Substitutions in a nanobody designed against an ATP-cone domain-containing protein

The starting design was a 123-residue nanobody (VHH) modelled against an ATP-cone domain-containing protein from the Microgenomates group, possibly just one domain of it. All structures and binding changes here were predicted by computation, not observed in experiments.

Target sequence: MNINVLKKGGSTEPFYKDKITRVITAAGLNPQESGTLSETINQWAQSQQDPIPTNQIRNKVLEELQKINPHVADVFIWYEKSKETASDTGPKDLNP

Starting nanobody: QVQLVESGGGLVQAGGSLRLSCAASGSISGFVVKGWYRQAPGKERELVAAILQDDLTLYADSVKGRFTISRDNAKNTVYLQMNSLKPEDTAVYYCNFLAYGSRGSRSYTESYWGKGTPVTVSS

Here is the predicted structure of the unmutated complex.
Amino acid sequence: MNINVLKKGGSTEPFYKDKITRVITAAGLNPQESGTLSETINQWAQSQQDPIPTNQIRNKVLEELQKINPHVADVFIWYEKSKETASDTGPKDLNP
Amino acid sequence: QVQLVESGGGLVQAGGSLRLSCAASGSISGFVVKGWYRQAPGKERELVAAILQDDLTLYADSVKGRFTISRDNAKNTVYLQMNSLKPEDTAVYYCNFLAYGSRGSRSYTESYWGKGTPVTVSS
């Protein structure tokens, strides 16, 4: 099933489990835990109505992180917020 | 095993500056997140600033433009430079580092905490 994400501005993009894995690992979660959590999110996303609003994905990730490591959850909130503020520098920051 | 000790707190007038230090008893290069929390009286502990693995720095909105987090790996120390202090910055400040750990075949994310350093900003 193709599932898309509805961004705040109205555009859509594909749901991508590996993006979630990368983000929660960057927030400090151990890679093994990140893989497990992102698969949980992927399975949850399969049961949602397409497209899924971005904030619902963020809230679900946060909910699961709180169960595993509340300190990583804290970092995740700010990491996601910094990405929104610096959206024009997001993927570009990976290319020096 | 690694111990974190904060210093640099104290009493300061509004508009003033303080520099907090978090000295680790060992190398800090192995920690995946290095950060500062604070807890004001009667409130929950909140994240203030963090440095991630890729050296991205993150700040709470309430401190952006006023606080700067930095690190010195040679001294095993993380700093929080606090400028333009306000009475609402009054809190105990804690450094917090995250690291990967293992127990058998299971991998974890571990938290390390300092004891805290009190900061009081008077009006």

Numbering runs sequentially along each chain rather than following an antibody scheme. The nanobody's framework and CDR2 lay against a target helix, with Leu47, Leu52, Leu56, Leu58 and Ala60 covering its Val75, Trp78 and Tyr79. Binder Tyr37 hydrogen-bonded to target Asp74, and binder Asp61 formed a salt bridge with target Lys81. CDR3 ran along the target's Asn30 to Glu33, largely through backbone hydrogen bonds. Each variant was made from, and compared with, the best design at the time, called the parent.

Variant 1. Due to L98W, the predicted interaction was severely undermined. In CDR3, Leu98 had packed against the target's Val72, whereas the tryptophan variant could not be placed on the target reliably. The indole was probably too bulky for this spot.

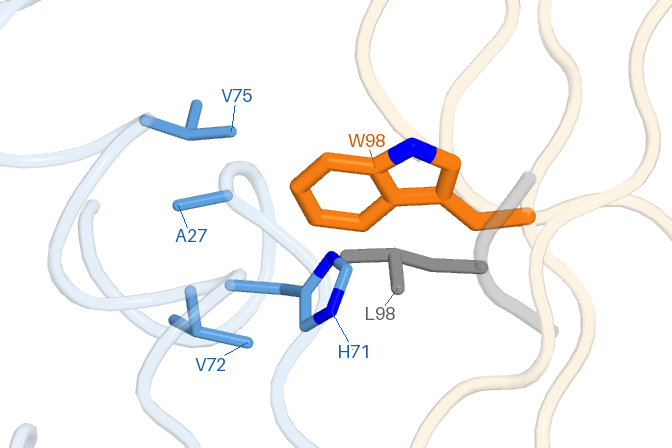
L98W near target Ala27, His71, Val72 and Val75, with the old side chain gray, the new one orange and target residues blue. Throughout, dashed lines are the polar contacts of just the one model drawn; a bond that most other predictions lack is treated as absent in the text.

Variant 2. In terms of predicted binding, L58I was an improvement over the parent. This CDR2 residue kept its packing on the target's Trp78 and Tyr79 and now reached Val75, as did the binder's Leu52. Branching closer to the backbone apparently fitted this hydrophobic helix face better. The variant became the parent.

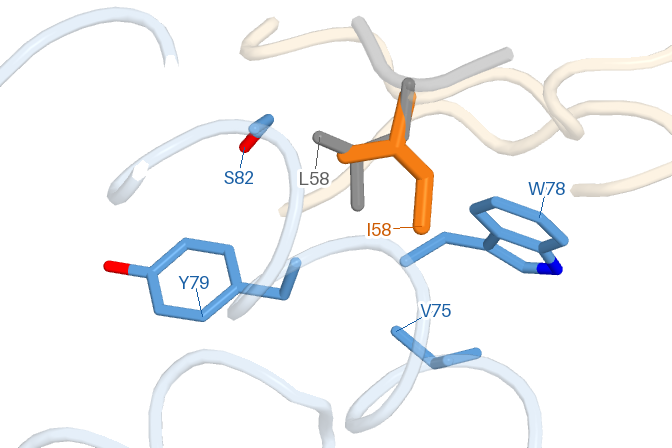
L58I beside target Val75, Trp78, Tyr79 and Ser82.

Variant 3. L98P brought a large predicted loss in complex formation. The parent's Leu98 only grazed target His71 and Val72, yet proline left no dependable model of the complex. Proline restricts the backbone and lacks an amide hydrogen, so it may have distorted the base of CDR3.

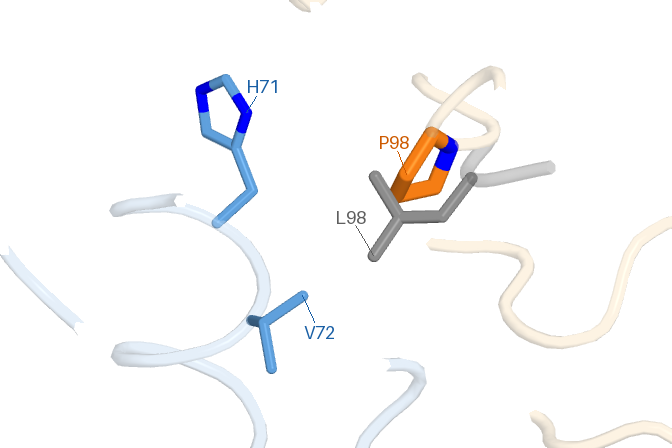
L98P laid onto the parent's pose, near target His71 and Val72.

Variant 4. The effect of Y100F was much weaker predicted binding. Phenylalanine kept this CDR3 position's packing on target Asn30 and Pro31 and added Leu29, but binder Ser111 lost a hydrogen bond that it made to target His71 in the parent. The missing hydroxyl had not bonded to the target, so the contacts did not readily explain so large a drop.

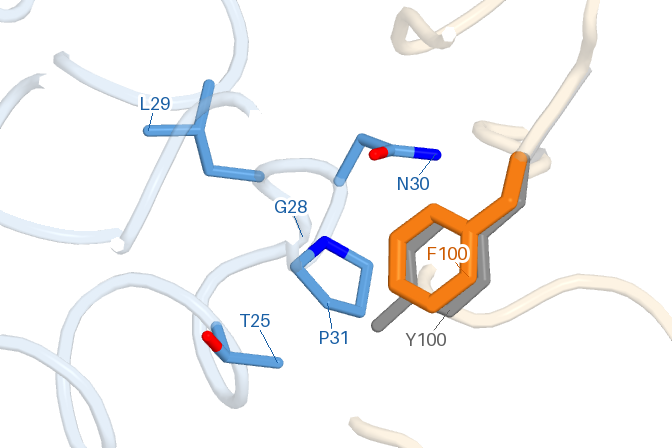
Y100F beside target Thr25 and Gly28 to Pro31.

Variant 5. Due to T109A, the modelled interaction was greatly weakened, and the binding pose became uncertain. In CDR3, Thr109 had hydrogen-bonded through its side chain to target Glu33 and the Asn30 backbone, and through its own backbone to Glu33 and Asn69. Alanine has no hydroxyl, which probably cost the loop an anchor.

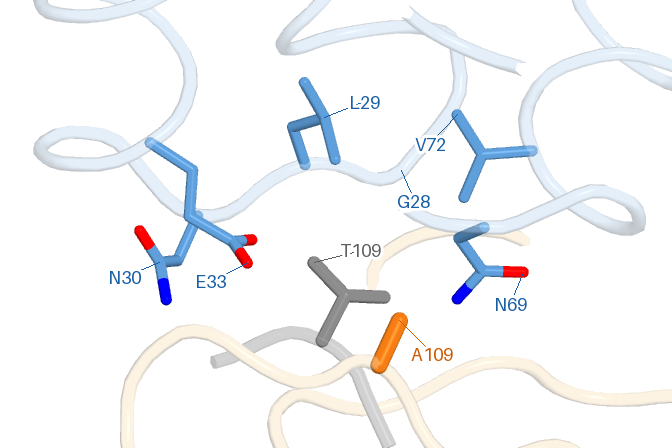
T109A among target Gly28, Leu29, Asn30, Glu33, Asn69 and Val72.

Variant 6. For predicted binding, T109V was a long step backward from the parent, again without a reliable pose. Valine is close to threonine in shape but has a methyl in place of the hydroxyl. Together with alanine, this suggested that filling the space could not replace the hydrogen bonding.

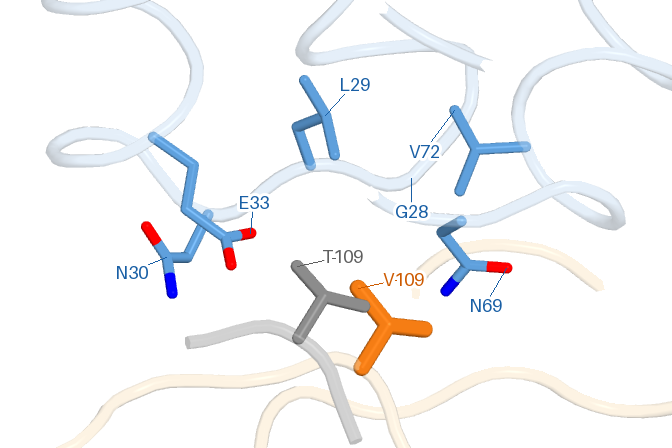
T109V among target Gly28, Leu29, Asn30, Glu33, Asn69 and Val72.

Variant 7. The computed consequence of Y100Q was a heavy loss. Glutamine hydrogen-bonded to the target's Leu29 backbone and still touched Asn30, but gave up Pro31. Binder Ser107 gained a hydrogen bond to target Gln32, while Tyr108 and Ser111 lost theirs to target Asn30 and His71. New polar contacts apparently could not make up for a disturbed CDR3.

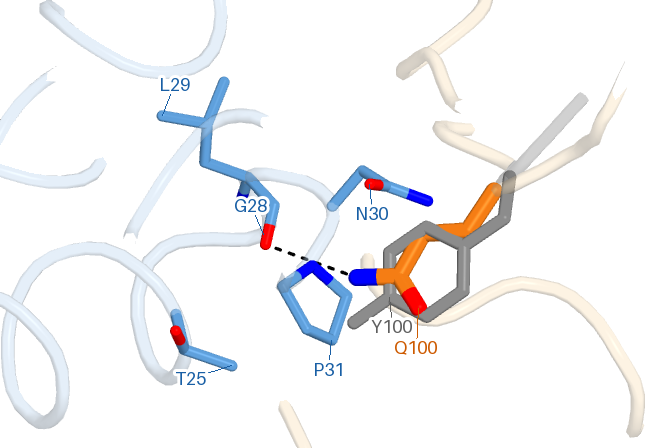
Y100Q beside target Thr25 and Gly28 to Pro31.

Variant 8. Y108N was predicted to make binding far weaker. The backbone of Tyr108, in CDR3, had hydrogen-bonded to target Asn30, whereas asparagine merely packed on Glu33. Its neighbors also suffered, with Ser107 losing its backbone bond to target Gln32 and Thr109 its bonds to Glu33. The tyrosine may have held this stretch of backbone in position.

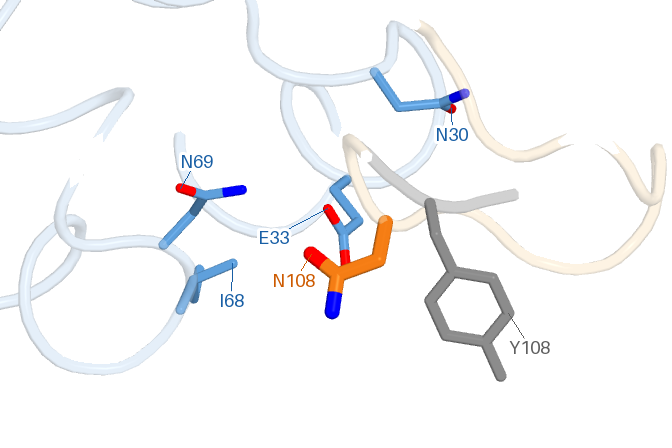
Y108N near target Asn30, Glu33, Ile68 and Asn69.

Variant 9. Due to L52I, the predicted interaction was undermined. Both side chains packed on target Val75 and Tyr79 from CDR2, so the contacts offered no explanation. The swap that had helped at position 58 did not transfer to this site.

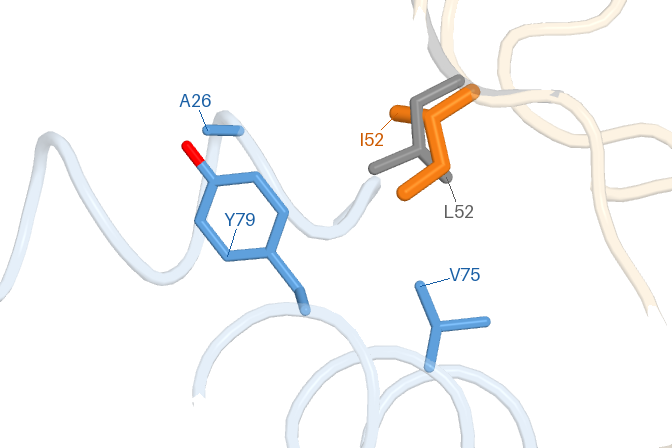
L52I near target Ala26, Val75 and Tyr79.

Variant 10. In terms of modelled binding, L98K fell far behind the parent. Leucine's light contact with target His71 and Val72 gave way to a complex with no trustworthy pose, perhaps because a charge was poorly accommodated there. With bulky, rigid and charged replacements all faring badly, Leu98 seemed to matter more than its contacts implied.

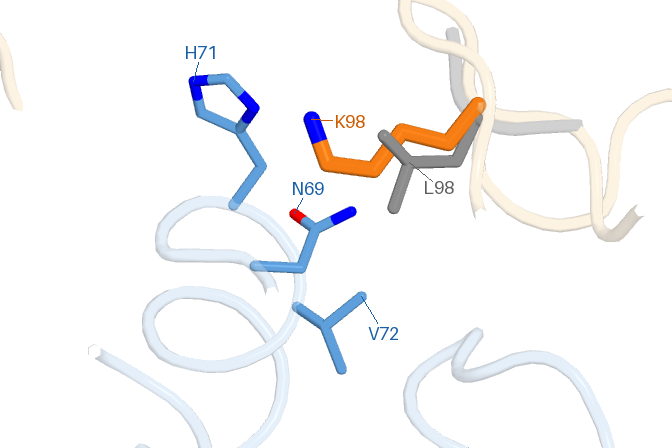
L98K laid onto the parent's pose, near target Asn69, His71 and Val72.

Variant 11. Y100R meant a major predicted loss for complex formation. Tyrosine had rested on target Asn30 and Pro31, but the long, charged arginine yielded no convincing placement. Taken with phenylalanine and glutamine, this suggested that both the ring and its hydroxyl mattered.

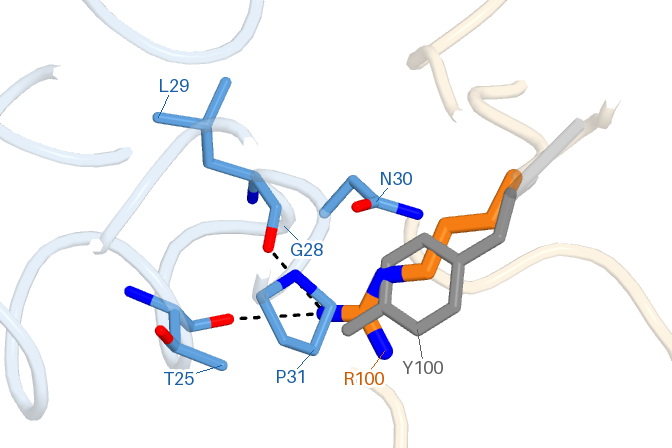
Y100R beside target Thr25 and Gly28 to Pro31.

Variant 12. The computed result of L52Y was that binding became much weaker. Tyrosine kept target Tyr79, lost Val75, and reached Ala27, packing on it and hydrogen-bonding to its backbone. Binder Tyr37 gained a bond to the target's His71 backbone, but Val32 in CDR1 came away from target Gly28. As with isoleucine, the site seemed to prefer leucine's particular shape.

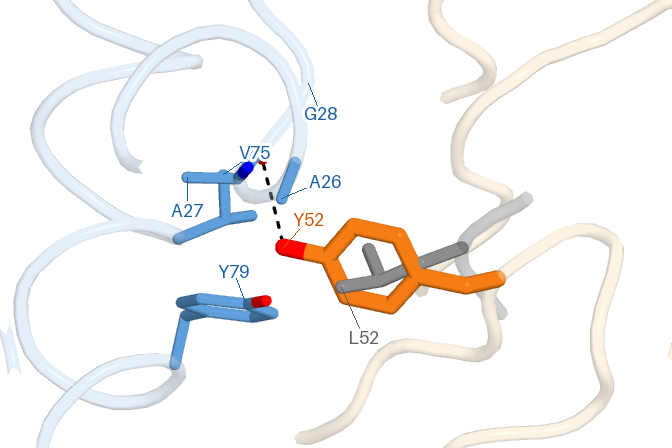
L52Y near target Ala26, Ala27, Gly28, Val75 and Tyr79.

Variant 13. Due to Y108R, the computed interaction was weakened. Arginine only brushed target Asn30 and Glu33, forming no salt bridge, and the backbone bond to Asn30 disappeared. Binder Ser107 let go of target Gln32, and Ser111 lost its bond to His71. The penalty was smaller than with asparagine, but again pointed to tyrosine supporting the loop.

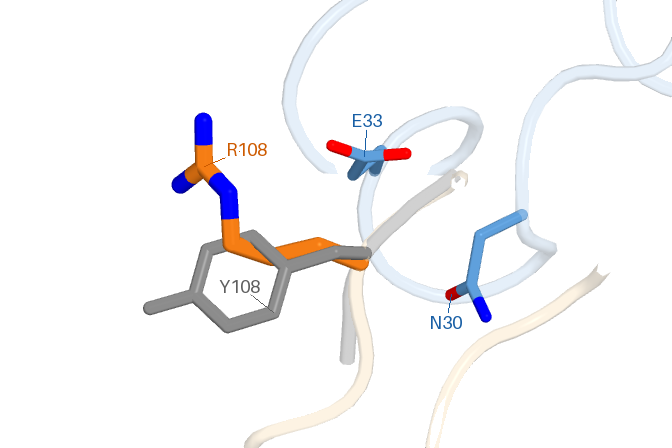
Y108R near target Asn30 and Glu33.

Variant 14. For predicted binding, S111H was a large step backward. In CDR3, serine's hydrogen bond to target His71 was replaced by packing on that residue and a bond to Asn69. Binder Tyr37 gained packing and a hydrogen bond with His71, but Thr109 lost its backbone bond to Asn69. The larger side chain may have displaced that anchor.

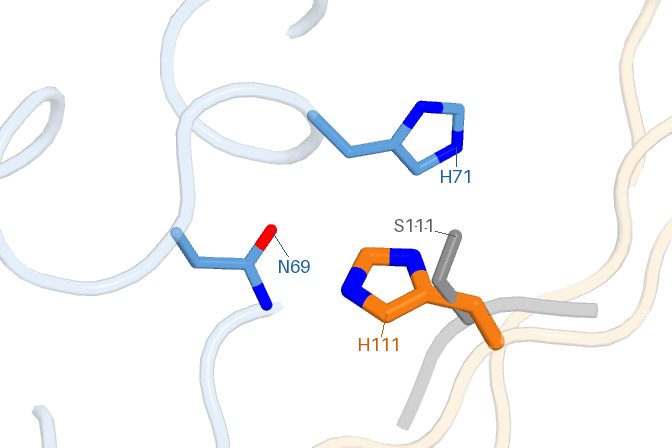
S111H beside target Asn69 and His71.

Variant 15. The predicted consequence of L56W was a gain in complex formation. From CDR2, leucine had packed only on target Tyr79. Tryptophan kept that contact, extended along the helix to Ser82 and Lys83, and hydrogen-bonded to Ser82. Its broad ring and NH donor plausibly suited this partly polar surface. The substitution joined L58I in the parent.

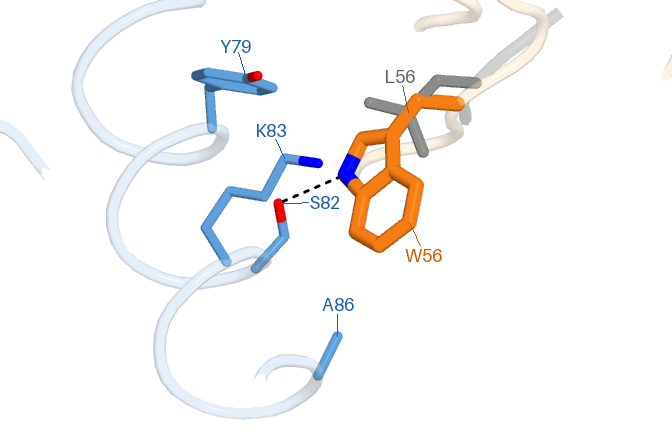
L56W beside target Tyr79, Ser82, Lys83 and Ala86.

Variant 16. The effect of G101S was stronger predicted binding. Like glycine, serine at this CDR3 position hardly touched target Asn30. Elsewhere, binder Ser105 gained a backbone hydrogen bond to target Gln32, while Thr109 lost its side-chain bond to Glu33. The benefit was probably indirect, perhaps from a less flexible loop. The substitution was kept.

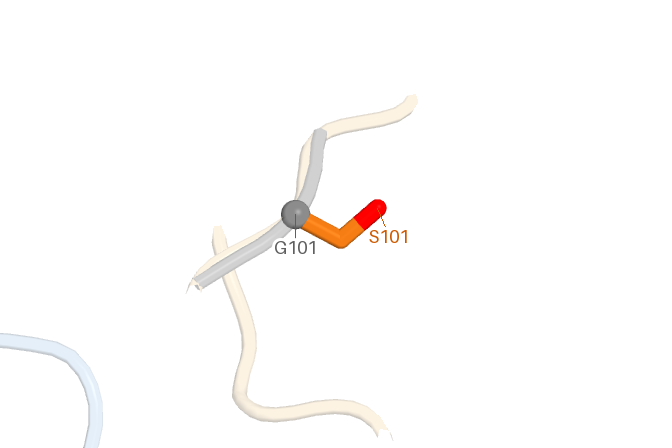
G101S, with no target residue close enough to be drawn.

The best design overall carried L56W/L58I/G101S. It was predicted to bind far better than the starting nanobody, and its interface was modelled with confidence.

Final sequence: QVQLVESGGGLVQAGGSLRLSCAASGSISGFVVKGWYRQAPGKERELVAAILQDDWTIYADSVKGRFTISRDNAKNTVYLQMNSLKPEDTAVYYCNFLAYSSRGSRSYTESYWGKGTPVTVSS

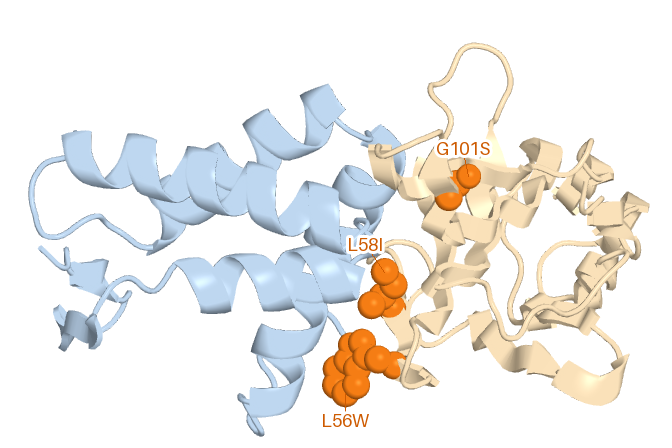
The final complex, with the target pale blue, the binder pale orange and the side chains that differ from the start as orange spheres.

The predictions favored close hydrophobic packing on the target's Val75, Trp78 and Tyr79, with leucine at binder position 52 and isoleucine at 58. Tryptophan at 56 extended that cover to target Ser82, Lys83 and, in the final model, Ala86. Binder Tyr37 and Asp61 remained polar partners for target Asp74 and Lys81, though neither was varied.

Around the target's Gly28 to Glu33, Asn69 and His71, the predictions favored an intact CDR3 hydrogen-bond network. That meant threonine's hydroxyl at 109, a small serine at 111, tyrosines at 100 and 108, leucine at 98, and serine over glycine at 101. They argued against removing the hydroxyls at 100 or 109, adding positive charge at 98, 100 or 108, placing proline at 98, or putting larger rings at 52, 98 or 111. New contacts generally did not pay when they came at the expense of the CDR3 backbone bonds.